The target is CheW from Methanosarcinaceae, a coupling protein in chemotaxis signalling. Its binding site is built mainly from strands and loops, with hydrophobic patches flanked by arginines.

Target sequence: MEDVSISGNGPTDELLQMVVFQLGGEEFGVEIMKVQEIIRMPEITQIPQSPEFVEGVINLRGRIIVVINLDKRFNLTSKEIDSNSRIIVVEIGENVVGMIVDSVNEVLRIPKSSVDPAPELVTSTISREYITGVGKIDDRLLILLDLAKVMNKKEVAEIANLA

The starting minibinder, 79 residues long: NFFLMFDAENADPYGFTVYLAKYILNEGGLPDDEELDEDFEYMKEVMKKYYSEEELEEHKKEDKKMLKELIEEKKKELQ

Predicted complex (target, then binder):
């Protein structure tokens, strides 16, 4: 049997559906099936004594959702939340967490074969456990993340208890 | 029904894109034509204070292109 095509256009190559977003001037991607929803910025209620990367909580259709700032979580240059900012809502364990990103720009489909291991320079600034790889699209490079790993279940529960 | 799942105040066009893509991936096809048309029109109505009509039409075209590709992929899985 011949190996699966590396080109990503072969009949057996599996495609990933990615939500493309920006943090700190870089492009990132998350698999669409990992996203619960994407919303514009609502009013955020601050939590006293929460970690700096925790922006607060929101009420999403009667459910209290912890919201974190990914620029701060990744120690990137934080910009002010503005009209381009979005919340990507993801599930972590039994909890739902909102993640503030600088913008959401695109939904793309890329071949799994176009995903390479992240370079060491990337993993030295963002923890390897969050990174699933690097996707190449034309002349663009996406840092692919598993957002469900950005916080562990204990962190989510502890922050939810402060609220 | 999309409008039951999302707040109009905080709805975003890419949130709608995610909803439709996940619907196809989970259900193997689109909502019926009438429901889909209602969803697109609702999305355009709630978004028009933030986006021009031209921007929303372009987003709709991009969504439809991506949806066609997903449906074709699901059809191949059923063969």

Every structure and binding effect described here is computed, not measured.

Round 1 pairs D12E with Y50N, both in binder loops. D12 packs against target I38 and I39 and forms a salt bridge with target R86, while Y50 rests on target R40. When the pair is introduced, predicted binding is greatly weakened. No reliable complex emerges, and the substitutions cannot be judged separately. The starting design remains the running best.

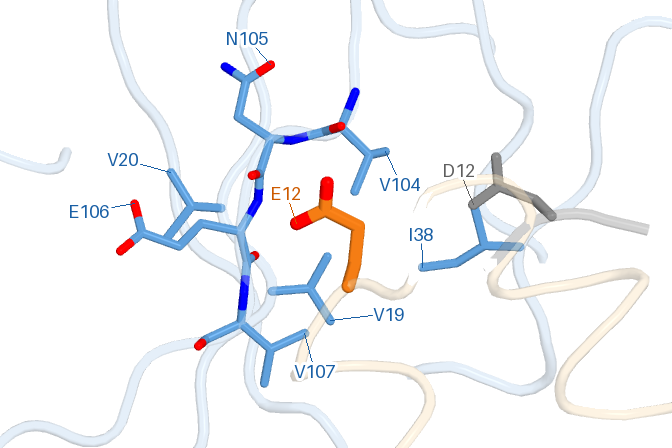
D12E overlaid on the earlier pose near target I38 and V104 to V107, with the old side chain gray, the new one orange and the target blue. In every panel, a dashed line is a polar contact in that particular model; the text goes by what most predictions agree on, which may be fewer bonds.

Round 2 combines E9D with D12T. Loop residue E9 only grazes target R40, and D12 holds the salt bridge to target R86. Here's what the pair does: it raises predicted affinity. The backbone of D9 now hydrogen-bonds to target R40. T12 gives up the salt bridge but bonds to the backbone of target I38 and packs against I38 through R40. Either change could be responsible, and both carry forward.

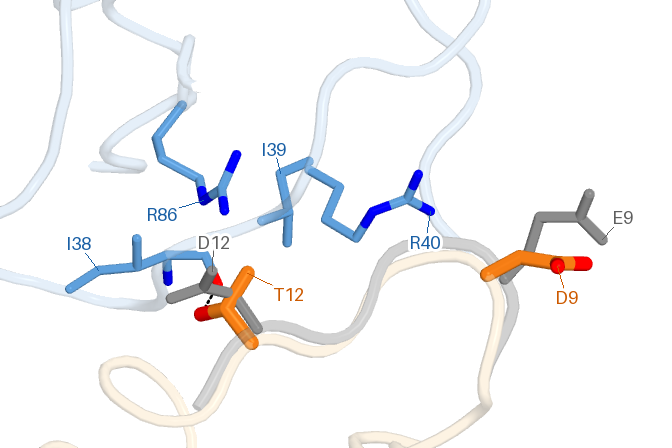
E9D and D12T beside target I38, I39, R40 and R86.

Round 3 tries N10F and M66E. Loop residue N10 touches target I39 and pairs backbones with target R40, and M66, in helix 3, lies against target R109. The predicted consequence for complex formation is a large loss. The binder finds no dependable placement, so the cause is unclear, and both are dropped.

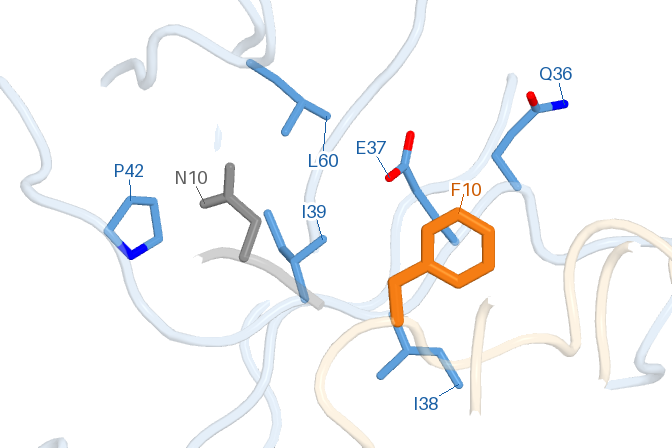
N10F overlaid on the earlier pose near target Q36 to I39, P42 and L60.

Round 4 makes D9E and Y14V. D9 bonds to target R40. Y14, in helix 1, lies along target V104 through V107 and hydrogen-bonds to the N105 backbone. When these enter the running best, modelled binding is much weaker. There is no trustworthy structure to apportion blame, and neither is kept.

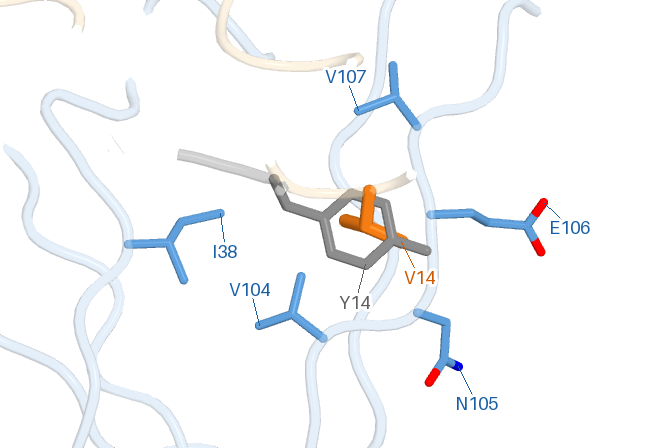
Y14V near target I38 and V104 to V107.

Round 5 tests Y50H, changing the ring that rests on target R40. Here's what it does to this binder: it sharply lowers predicted affinity. No convincing complex forms, leaving no contacts to explain the drop, and Y50 stays.

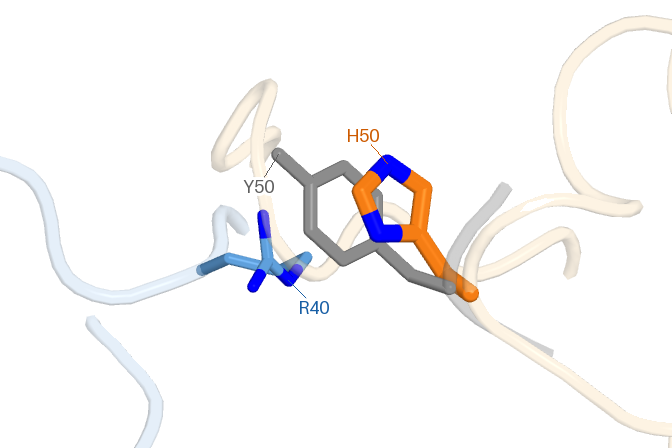
Y50H overlaid on the earlier pose beside target R40.

Round 6 takes Y14V alone, replacing the tyrosine that covers target V104 through V107. Its computed consequence is a large loss. The placement is again uncertain, but valine is short and has no hydroxyl, so it probably cannot match tyrosine's reach or hydrogen bonding. Y14 stays.

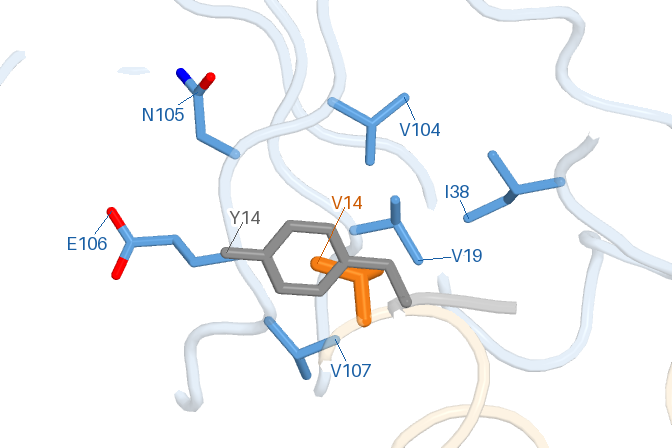
Y14V near target V19, I38 and V104 to V107.

Round 7 makes N10I, at the residue that touches target I39 and pairs backbones with R40. When it is introduced, predicted binding is greatly weakened. The binder shifts, and I10 makes no lasting contact. Binder Y14 loses target V107, and binder E69 loses its salt bridge to target R109. The loop may help set the whole binder's position, and N10 is retained.

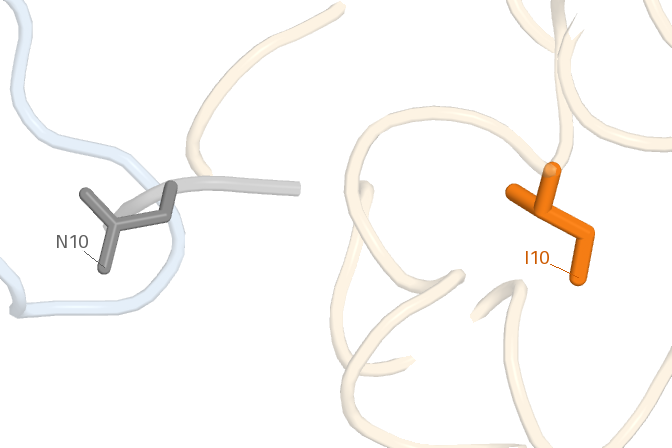
N10I with the old binder overlaid on the new pose and no target residue near enough to draw.

Round 8 makes T12D, where threonine bonds to the target I38 backbone and packs against I38 through R40. Here's what the reversal does: it raises predicted affinity. D12 recovers the salt bridge with target R86, and the backbone of binder L4 gains a hydrogen bond to target R61. A negative charge probably suits this arginine-flanked spot better than a neutral hydroxyl. This becomes the running best, with E9D its only difference from the start.

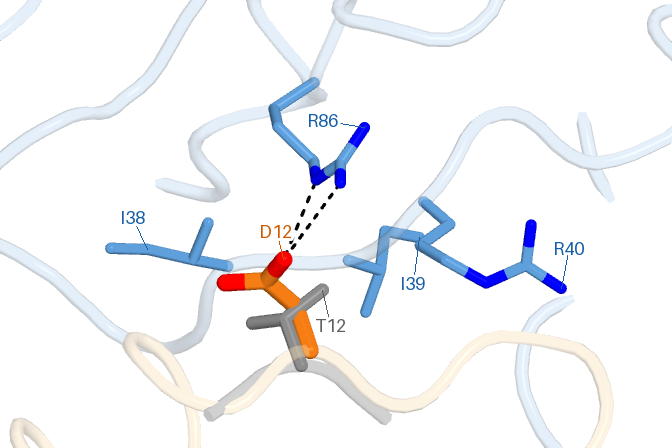
T12D beside target I38, I39, R40 and R86.

Round 9 revisits N10I, now with D12 present and N10 contacting only the target R40 backbone. The predicted consequence is no real difference. I10 keeps the backbone pairing and packs against target I39, while binder L4 loses its bond to target R61. The contrast with round 7 suggests that D12 anchors the loop well enough to tolerate isoleucine. The substitution is not adopted.

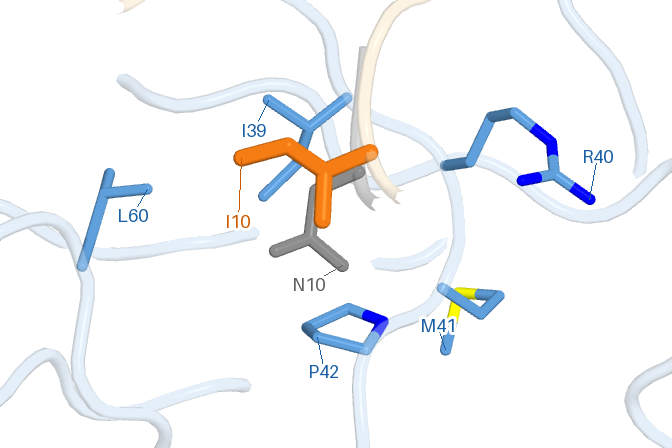
N10I near target I39 to P42 and L60.

Round 10 retries Y50H, at the tyrosine lying on target R40. When it is introduced into this running best, modelled binding is essentially unchanged. H50 both packs against and hydrogen-bonds to that arginine, but binder L4 and L70 lose target R61 and Q17, respectively. Here too, D12 seems to cushion a change that was costly alongside T12. Y50 stays.

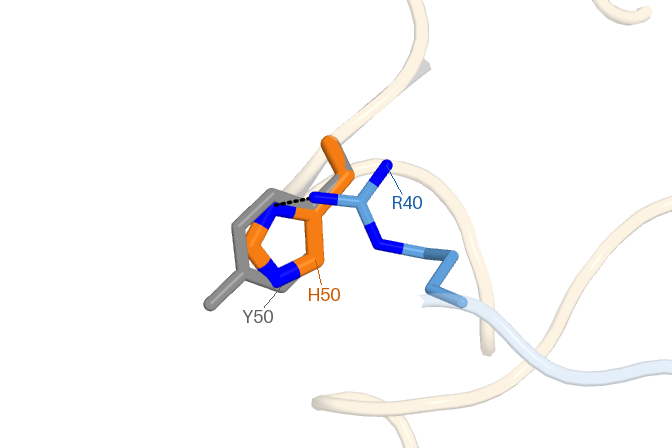
Y50H beside target R40.

Round 11 joins Y14V and Y50H, replacing the tyrosines on target V104 through V107 and on target R40. Here's what the pair does: it greatly lowers predicted affinity. H50 behaves as in round 10, but V14 reaches only target V104 and E106, and the N105 hydrogen bond is gone. Binder D12 and V18 also shed packing contacts. Since Y50H alone is neutral here, Y14V is the likely cause. Neither is kept.

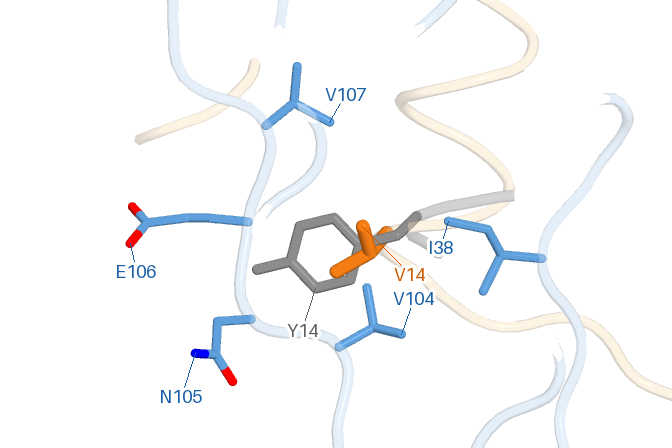
Y14V near target I38 and V104 to V107.

Round 12 makes L25H and E73Y. L25, in helix 1, touches target Q17 and M33, and E73, in helix 3, forms a salt bridge with target R109. Their computed consequence for complex formation is a loss. H25 keeps only target M33, and Y73 trades the salt bridge for packing against target L15. Either the lost charge pair or the more polar residue at 25 could matter, and both are discarded.

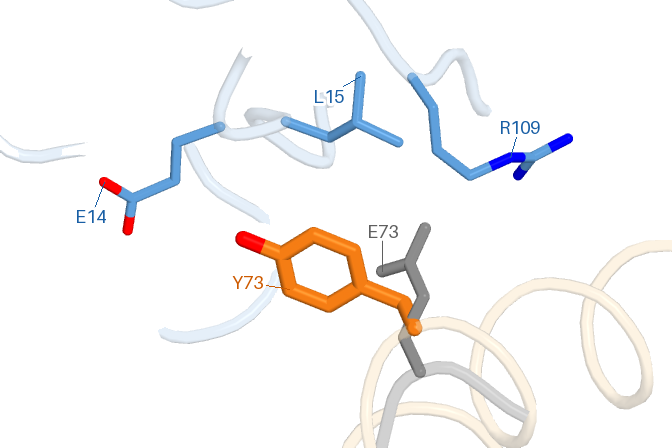
E73Y near target E14, L15 and R109.

Round 13 tries K22R in helix 1, where lysine packs against target M33 and bonds to the V35 backbone. When it is introduced, predicted binding is about the same. R22 bonds to the backbones of both residues, and binder A8 and A11 gain bonds to target R40, while binder L4 loses target R61. Either long, basic side chain appears able to serve here, and K22 stays.

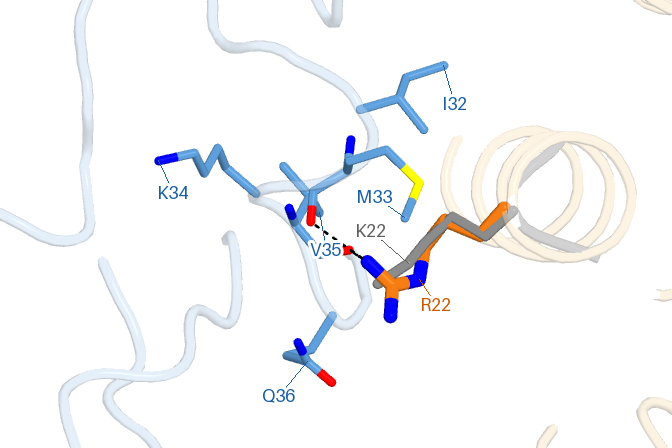
K22R beside target I32 to Q36.

Round 14 makes N26Q, at a helix 1 residue that only brushes target M33. Here's what it does: it lowers predicted affinity. The longer Q26 packs against that methionine, but binder L4 and Y14 lose target R61 and V107, respectively. The new contact may nudge the binder away from others, so N26 is kept.

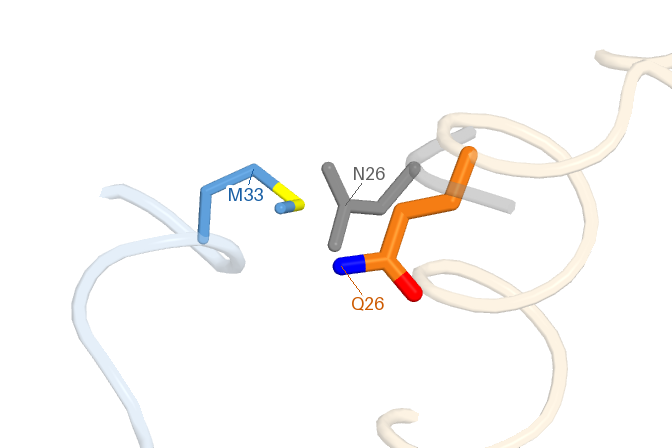
N26Q beside target M33.

Round 15 combines K22R and Y50H, at the residues meeting target M33 and V35 and target R40, respectively. The predicted consequence is no appreciable difference. Both form the extra hydrogen bonds seen separately, and binder L4 again loses target R61. More hydrogen bonds need not improve a design, and the running best stands.

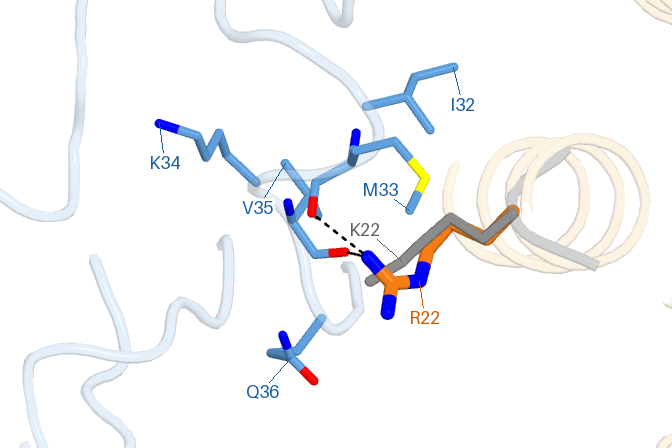
K22R beside target I32 to Q36.

Round 16 makes L4F and M66T. Loop residue L4 bonds through its backbone to target R61, and M66 packs against target R109. When both are introduced, predicted binding is greatly weakened. No credible complex results, and neither is kept. Both rounds that replace M66 fare badly, but each includes another substitution, so its role remains uncertain.

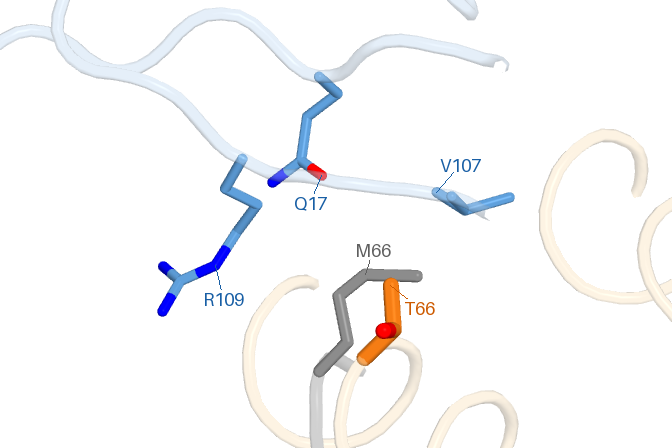
M66T near target Q17, V107 and R109.

The overall best is the round 8 design: NFFLMFDADNADPYGFTVYLAKYILNEGGLPDDEELDEDFEYMKEVMKKYYSEEELEEHKKEDKKMLKELIEEKKKELQ

It differs from the start only by E9D, yet is predicted to bind far better, with a confidently modelled interface. The shorter acid may help the loop settle against target R40.

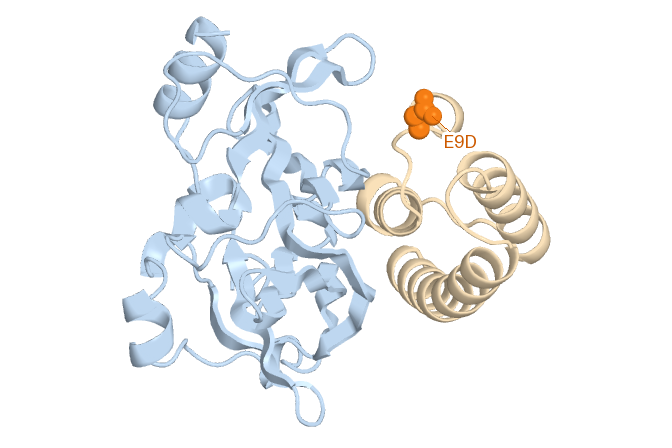
The final complex, with the target pale blue, the binder pale orange and the changed side chain as orange spheres.

For this target, the predictions favor a binder loop with aspartate at 9, beside target R40, and at 12, paired with target R86. They favor tyrosine at 14, spanning target V104 through V107 and bonding to the backbone there. Binder position 22 accepts lysine or arginine. With D12 present, 10 accepts asparagine or isoleucine, and 50 accepts tyrosine or histidine.

The modelled interface also uses hydrophobic V18 and L25 around target I32 and M33, and M66, E69 and E73 against target R109, though none was tested alone. The predictions argue against valine at 14, glutamine at 26, giving up the charge at 12, and combining L25H with E73Y.